Student: The target is a MarR family transcriptional regulator from Alphaproteobacteria.

Target sequence: MAQEIPGRTLGFVLSDVARLLRKRFEQRARADKLGLTRAQSSVLAYLARQEGINQAALAQVLEIEPITLARLIDRLQTAGVVERRPDPHDRRARLLYLSEQAYPLLDRIFSLAAEVREESLAGVPEPDRARLLDMLLIMKANLLSRAVEPPSRPGLQEVAVDG

Starting minibinder: SVEELQKLFPSKSAFLKALREGLKALIKKLKKDGKTTKEERLEIEKRFYKFLFDIDDSVGILF

Computed backbone of the complex, before any changes:
């Protein structure tokens, strides 16, 4: 059974939907006997689009601790699906690459993720899906922008005011 | 369309690999012809990577 934070306000629902999507992926991955955690799957999915990223940069992108990523990469390397290569411009850095063994796993990861996405959107017509994405992109842009400075507030001390 | 082009490949992972290899070949050619700066090539790479995330983000739920 899925667990959720009670409440029907925007913030609670957004948080719940994000958590439930990840949990559903984990459930489907177990049923498929994928053999990878969601975190490991996210590393492979990222590298499928951008190979050659250094490990420190990937940890920043994924917003996880460098040691947490190092453990994930160690396990993926031992499993033969990821390689570390030295950075020719920085001897302390390691660049991350997919091994050939990763590609069949990636296709399974893509299929499972697509199933979860479509399950979550069942009953939402395509025009509404597009509008939902547009609204979320506006919210994201507002939270990333430093050029748009709303009236100064002590938001760090007054969480409810920012919510 | 990107979906039509993807259907020419045996899998999504094969399609993404082919796109990454194409970028690599493009950057190598631009470097050799000497008509781009390093900063320009890095920006091309950045935009290309963003494109690879934009064409199918079904895996976004993983993050």
């Amino acid at each position: 059974m899925a667990q959720e934070i009670p409440g029907r306000t925007l913030g609670f629902v957004l948080s719940d939907v994000a958590r439930l999507l990840r949990k559903r992926f984990e459930q489907r991955a177990r049923a498929d006997k994928l053999g990878l955690t969601r975190a490991q799957s996210s590393v492979l999915a990222y590298l499928a689009r951008q190979e050659g990223i250094n490990q420190a940069a990937l940890a920043q992108v994924l917003e996880i601790e460098p040691i947490t990523l190092a453990r994930l990469i160690d396990r993926l390397q031992t499993a033969g699906v990821v390689e570390r290569r030295p950075d020719p411009h920085d001897r302390r850095a390691r660049l991350l690459y997919l091994s050939e063994q990763a590609y069949p796993l990636l296709d399974r990861i893509f299929s499972l993720a697509a199933e979860v996405r479509e399950e979550s959107l069942a009953g939402v017509p395509e025009p509404d899906r597009a509008r939902l994405l547009d609204m979320l992109l506006i919210m994201k842009a507002n939270l990333l922008s430093r050029a748009v400075e709303p009236p100064s507030r002590p938001g760090l001390q007054e969480v409810a005011v920012d919510g | 369309s990107v979906e039509e082009l993807q259907k020419l490949f045996p899998s999504k992972s094969a399609f993404l690999k082919a796109l990454r290899e194409g970028l690599k070949a493009l950057i190598k050619k631009l470097k050799k012809d000497g008509k781009t700066t390093k900063e320009e090539r890095l920006e091309i790479e950045k935009r290309f990577y963003k494109f690879l995330f934009d064409i199918d983000d079904s895996v976004g739920i993983l993050f």

All structures and binding effects here are computed predictions, not measurements.

First comes F53I/V59W. Binder Phe53 rests against target Tyr46 and Arg49, and binder Val59 against target Phe110. Is the predicted effect beneficial, detrimental or neutral?

Tutor: Detrimental, as modelled, so the starting design remains the working design. Ile53 keeps only target Arg49, while Trp59 leaves target Phe110 for Tyr46, Val61 and Leu62. The lost aromatic packing may outweigh the new contacts.

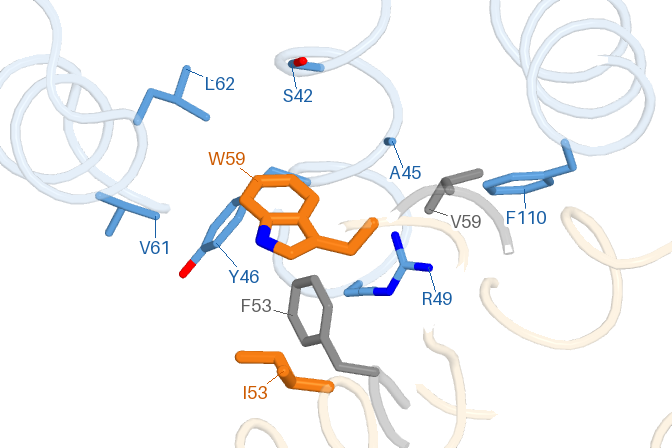
F53I/V59W near target Tyr46, Arg49 and Phe110, with old side chains gray, new ones orange and target residues blue. In every panel, a dashed line is a polar contact in that particular model; the text counts only contacts that most of the models share.

Student: In L52M/V59L, binder Leu52 packs against target Arg49 and hydrogen-bonds to it through its backbone; binder Val59 touches target Phe110. Would this bind less well?

Tutor: No, about as well by prediction, and it isn't kept. Met52 preserves both interactions, as backbone bonding needs no particular side chain. Leu59 trades target Phe110 for Ala45, Tyr46 and Arg49, apparently an even exchange.

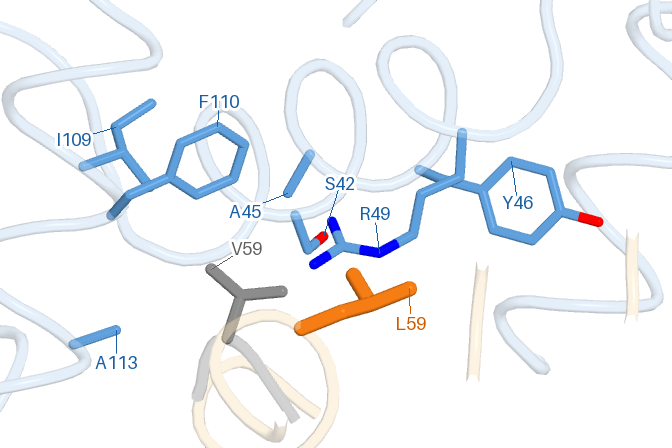
V59L with target Ala45, Tyr46, Arg49 and Phe110.

Student: Next is S13A/R20I. Binder Ser13 hydrogen-bonds to target Asp107 and the Tyr103 backbone. Binder Arg20 salt-bridges target Glu51 and hydrogen-bonds to Tyr103 and the Ala48 backbone. Gain, loss or wash?

Tutor: A large predicted loss, with no reliable placement of the binder. Neither new side chain can hydrogen-bond, which probably dismantles this polar network.

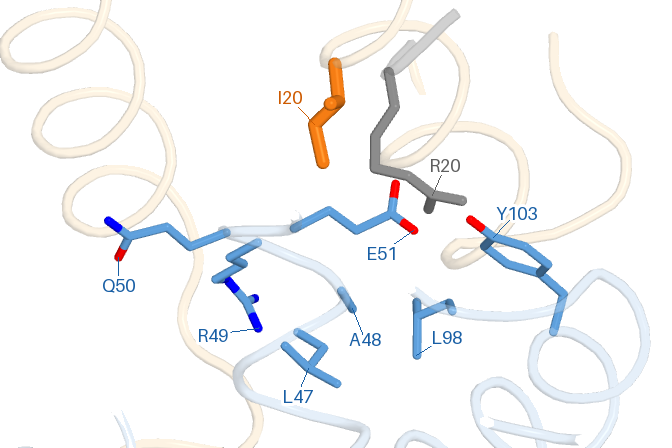
R20I with target Ala48, Glu51 and Tyr103.

Student: R20Y/L52F replaces that same arginine, plus the binder leucine against target Arg49. Positive, negative or null for affinity?

Tutor: Strongly negative, most likely, with no trustworthy pose predicted. Tyrosine cannot supply a positive charge for target Glu51, though Phe52 could also contribute.

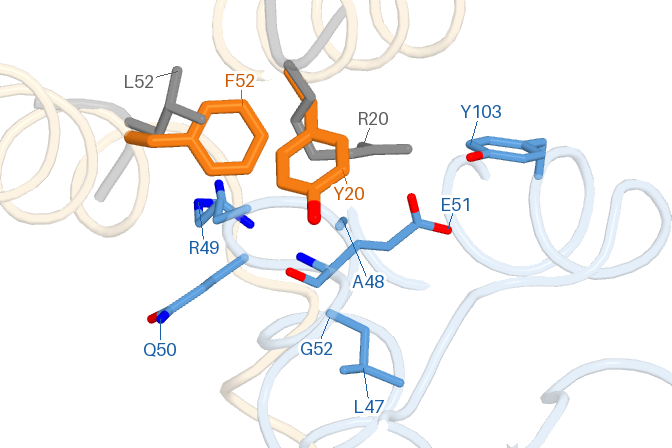
R20Y/L52F laid onto the working design's pose, near target Arg49 and Glu51.

Student: In K17Y/L62T, binder Lys17 pairs with target Glu100 and touches Tyr103. Binder Leu62 nestles against target Phe25, Ser41 and Ser42. Does this variant lose affinity?

Tutor: Yes, a lot is predicted to go, and the binding arrangement is uncertain. Losing the charge could be responsible, as could putting small, polar threonine beside an aromatic ring.

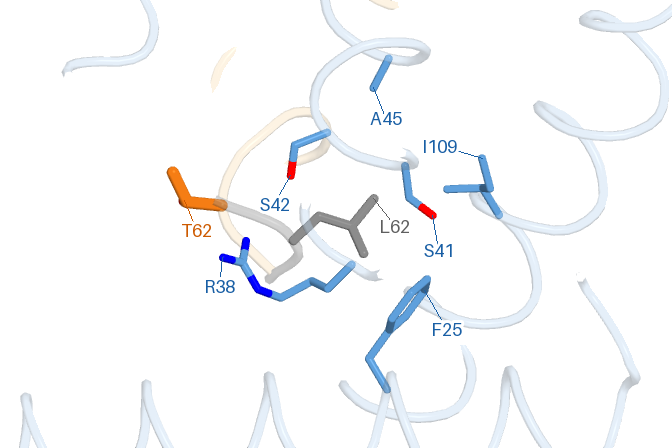
L62T with target Phe25, Ser41 and Ser42.

Student: K12E/F53W changes binder Lys12, lying against target Phe110, and binder Phe53, against target Tyr46 and Arg49. Is it a stronger binder?

Tutor: No, it is computed to be much weaker, without a dependable pose. Charge reversal or the bulkier ring might explain that; this pair cannot separate them.

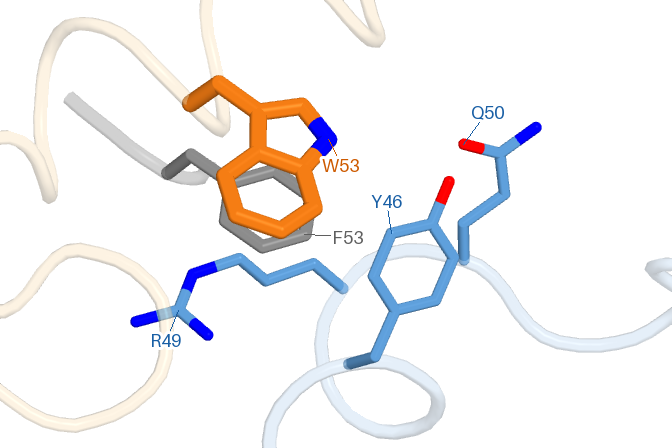
F53W with target Tyr46, Arg49 and Gln50.

Student: E45K/F53Y changes that phenylalanine again, along with binder Glu45, which has no stable target contact. Beneficial, detrimental or neutral?

Tutor: Beneficial in the prediction, and this becomes the working design. Lys45 salt-bridges target Glu100 and lies against Tyr103, while Tyr53 adds target Ala45 to its packing. The binder shifts: its Arg20 now meets target Asp107 and Phe110, and its Ser11 releases target Asp107. Better charge matching plausibly helps, but neither substitution is isolated.

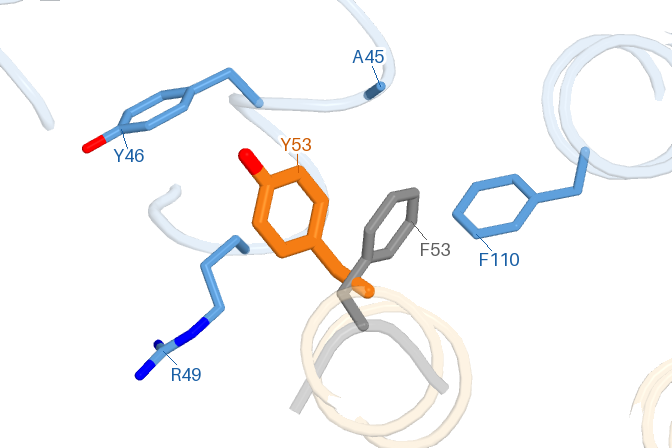
F53Y with target Ala45, Tyr46 and Arg49, the old binder superimposed on the variant's pose.

Student: Now K24G/V59S. In this pose binder Lys24 salt-bridges target Asp107, and binder Val59 touches target Phe110. Would it bind less well?

Tutor: Yes, much less well, the predictions say. Gly24 loses the contact, while Ser59 still touches target Phe110. Likely costs are the missing salt bridge, glycine loosening the helix, and a polar group against a hydrophobic ring.

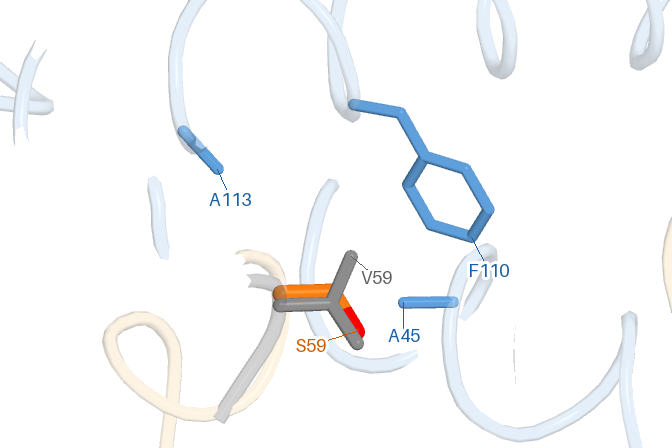
V59S with target Ala45, Phe110 and Ala113.

Student: In K38H/S58R, binder Lys38 pairs with target Glu100, and the binder's loop residue Ser58 fits against target Ala113, Ala114 and Arg117. Gain, loss or wash?

Tutor: A heavy predicted loss. His38 makes a hydrogen bond in place of the salt bridge, and Arg58 only grazes the target. Histidine is mostly uncharged, and a long cation probably suits the spot beside target Arg117 poorly.

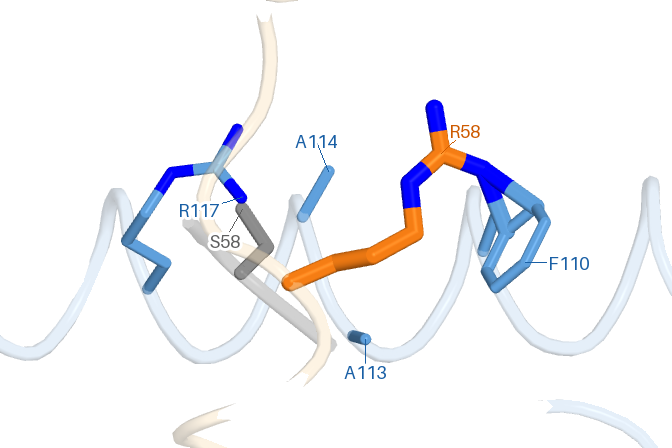
S58R with target Ala113, Ala114 and Arg117.

Student: Consider K46L/Y53W. Binder Lys46 salt-bridges target Glu51 and hydrogen-bonds to Tyr103 and the Leu98 backbone. Binder Tyr53 covers target Ala45, Tyr46 and Arg49. How does it rate for affinity?

Tutor: Very negative, most likely, as computed. Trp53 keeps the same partners, but Leu46 merely packs against target Ala48 and Glu51. That suggests lysine's lost polar bonds matter, without clearing tryptophan.

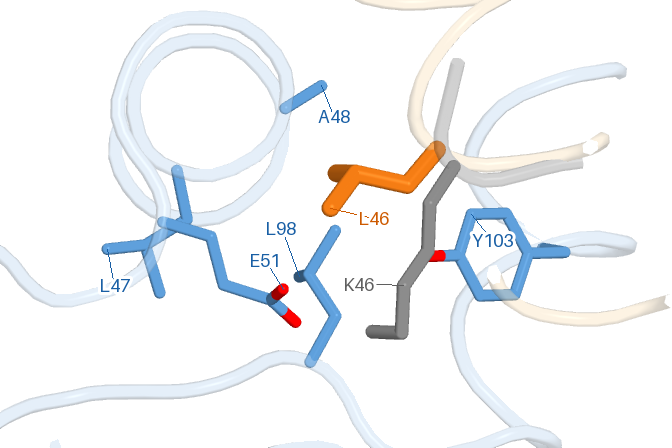
K46L with target Ala48, Glu51, Leu98 and Tyr103.

Student: For Y49F/I61F, binder Tyr49 lies against target Tyr103, Leu106, Asp107 and Phe110; binder Ile61 against target Leu21, Phe25, Ala113 and Val116. Is affinity lost?

Tutor: Yes, predicted affinity falls sharply. Phe61 keeps its partners and adds target Arg22, but Phe49 moves to target Arg49 and Gln50 as the binder regains contacts of its starting pose. The tyrosine hydroxyl may favor the shifted arrangement.

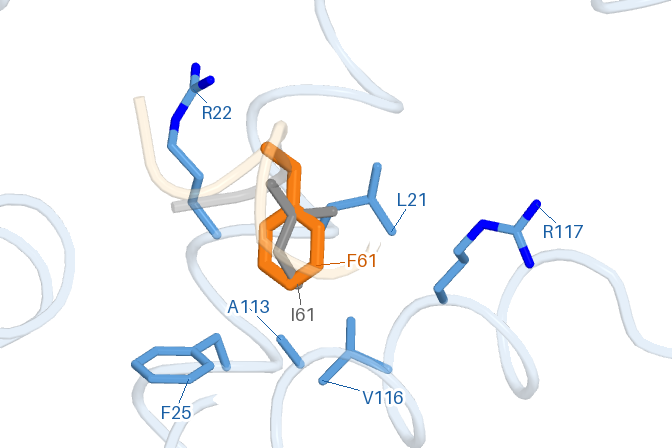
I61F with target Leu21, Arg22, Phe25, Ala113 and Val116.

Student: K46E/Y49F changes that same tyrosine and the binder lysine paired with target Glu51. Is it stronger?

Tutor: No, far weaker by prediction. Glu46 has no lasting contact, Phe49 touches target Gln50, and the starting contacts reappear. Target Glu51 would be expected to repel glutamate, though Y49F may suffice alone.

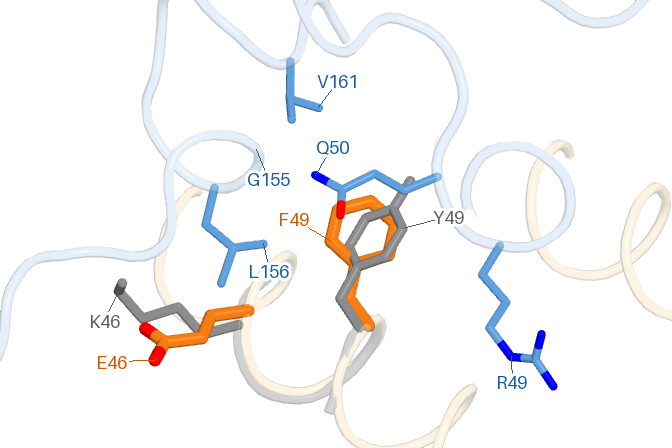
K46E/Y49F with target Arg49 and Gln50, the old binder superimposed on the variant's pose.

Student: In S11H/F63V, binder Ser11 just brushes target Glu126, and the binder's terminal Phe63 packs against target Ser42, Tyr46 and Leu62. Which label fits?

Tutor: Detrimental, in the calculation. His11 remains peripheral, and Val63 gives up the packing for a backbone hydrogen bond to target Arg38. Valine is probably too small to fill the ring's place.

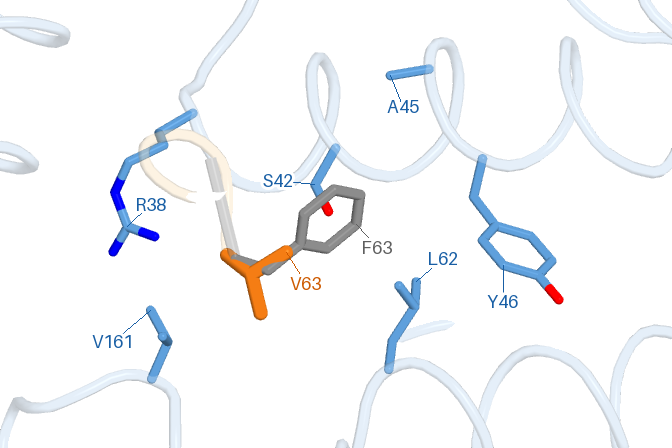
F63V with target Arg38, Ser42, Tyr46 and Leu62.

Student: K45W/D57E changes binder Lys45, paired with target Glu100, and binder Asp57, paired with target Arg117. Would it bind less well?

Tutor: Yes, far less well, as modelled. Trp45 touches only target Tyr103, Glu57 disengages, and the pose moves. Binder Arg41 picks up target Glu100, but binder Lys38 releases it. Position 45 seems to need its charge, and at 57 side-chain length may matter too.

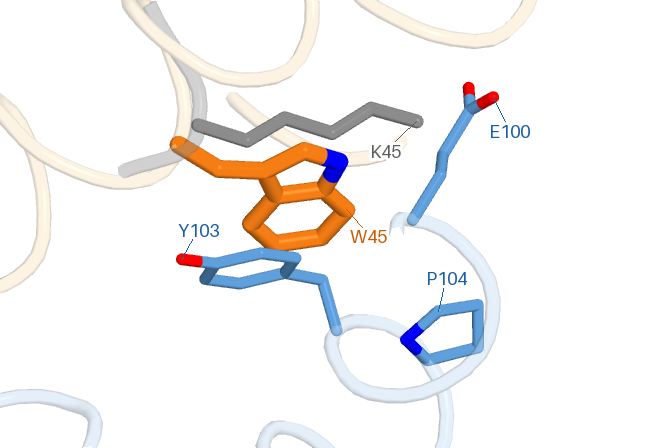
K45W with target Glu100, Tyr103 and Pro104.

Student: Y53K/F63V replaces the binder's rings at 53 and 63, both touching target Tyr46. Gain, loss or wash?

Tutor: A large computed loss. The binder slips toward its starting contacts, Lys53 ends up near like-charged target Lys140, and Val63 hardly reaches the target. The drop exceeds that of S11H/F63V, suggesting Tyr53 helps hold the pose.

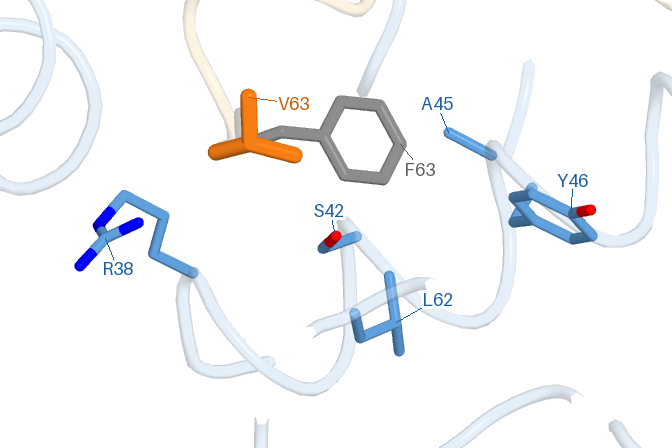
F63V with target Ser42, Ala45, Tyr46 and Leu62.

Student: In K29R/Y49F, binder Lys29 has no regular partner, while binder Tyr49 sits against target Tyr103, Leu106, Asp107 and Phe110. Positive, negative or null?

Tutor: Most likely very negative for predicted affinity. Arg29 stays unengaged, Phe49 goes to target Gln50, and the starting contacts return. With so conservative a companion substitution, this is the best evidence that the hydroxyl matters, although no specific hydrogen bond explains why.

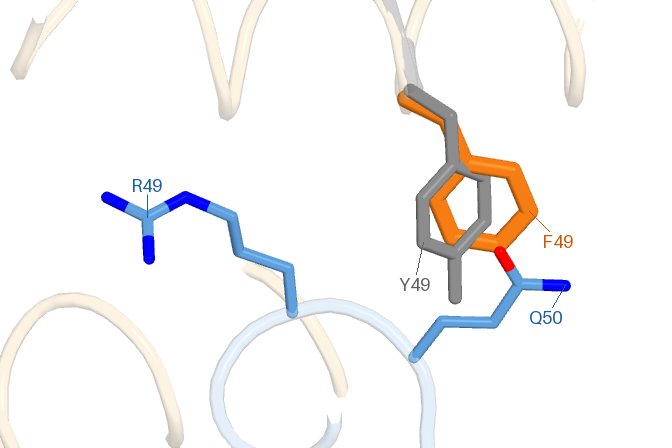
Y49F with target Arg49 and Gln50, the old binder superimposed on the variant's pose.

Student: L26K/T37S changes binder Leu26, in the second helix, and Thr37, in a loop. Neither steadily touches the target. Does affinity drop?

Tutor: No, it is predicted to rise, and this becomes the working design. Neither new residue engages the target, though binder Asp57 gains a backbone hydrogen bond to target Arg117. The contacts don't really explain the gain; it may be indirect.

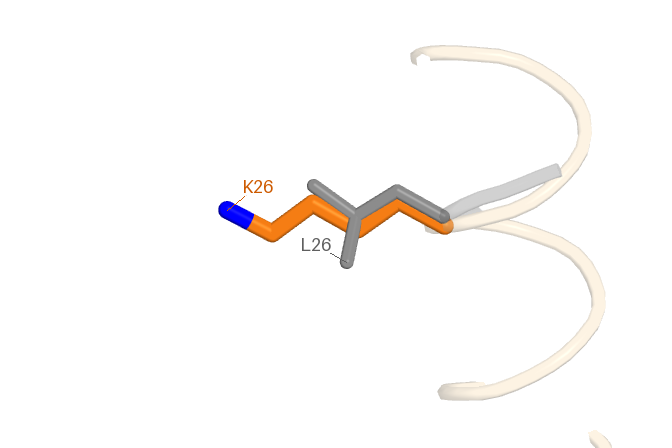
L26K, with no target residue close enough to draw.

Student: For K45L/Y49R, binder Lys45 pairs with target Glu100, and binder Tyr49 now packs against target Tyr103, Leu106 and Phe110. Is it stronger?

Tutor: No, predicted binding is much weaker. Leu45 loses contact. Arg49 on the binder keeps target Tyr103 and salt-bridges Asp107, but binder Lys24 loses that aspartate. The new pairing seems only to replace another, while hydrophobic packing is sacrificed.

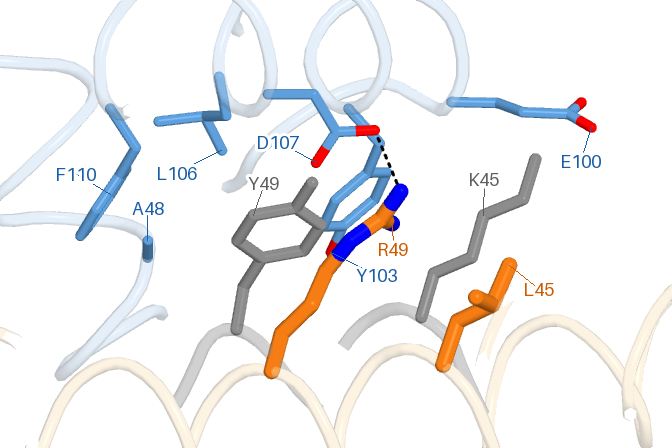
K45L/Y49R with target Glu100, Tyr103, Asp107 and Phe110.

Student: Y49F/Y53D changes that tyrosine and binder Tyr53, which covers target Ala45, Tyr46 and Arg49. Beneficial, detrimental or neutral?

Tutor: Severely detrimental by prediction, with no convincing pose. Aspartate cannot reproduce a ring's broad packing, which probably compounds the missing hydroxyl at 49.

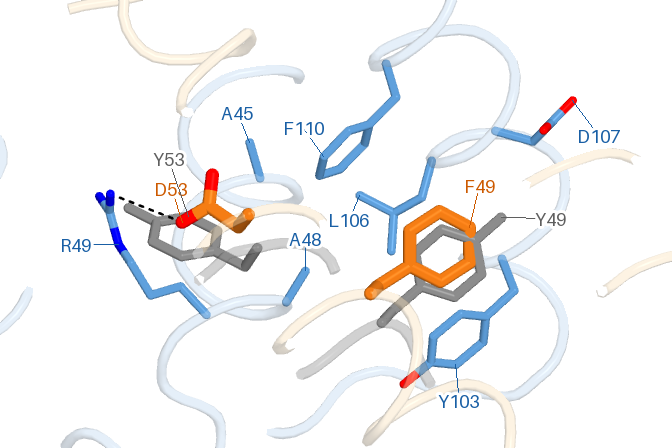
Y49F/Y53D with target Ala45, Arg49, Tyr103 and Phe110.

Student: Which design comes out best, and what does this target want?

Tutor: The one carrying L26K/T37S/E45K/F53Y. It is predicted to bind far better than the start, with a confidently modelled interface.

Its sequence is: SVEELQKLFPSKSAFLKALREGLKAKIKKLKKDGKTSKEERLEIKKRFYKFLYDIDDSVGILF

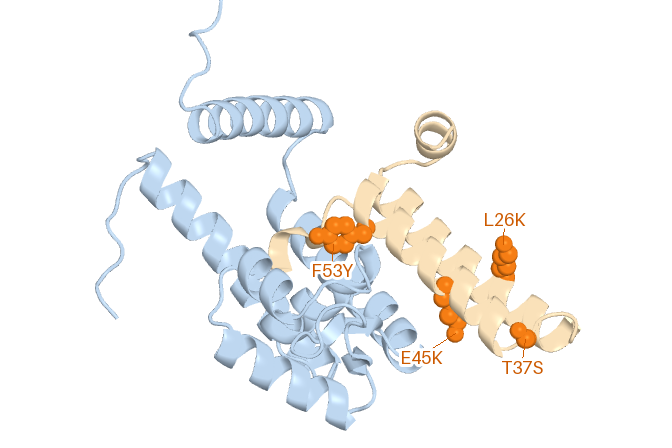
The final complex, with the target pale blue, the binder pale orange and side chains that differ from the start as orange spheres.

Tutor: The predictions favor positive side chains facing the target's acidic residues: binder Arg20 and Lys24 at target Asp107, binder Lys38 and Lys45 at target Glu100, and binder Lys46 at target Glu51. Binder Asp54 and Asp57 complement target Arg49 and Arg117.

They also favor tyrosine at binder position 49, against target Tyr103, Leu106 and Phe110, and at 53, against target Ala45, Tyr46 and Arg49. The binder's tail does best with small Ser58 and hydrophobic Val59, Ile61, Leu62 and Phe63, spanning target Phe110, Ala113, Phe25 and Tyr46.

Since substitutions come in pairs, individual roles remain inferences. Still, the predictions argue against removing those positive charges, replacing either tyrosine, even with phenylalanine at 49, enlarging Ser58, or making the tail's hydrophobic side chains smaller or polar.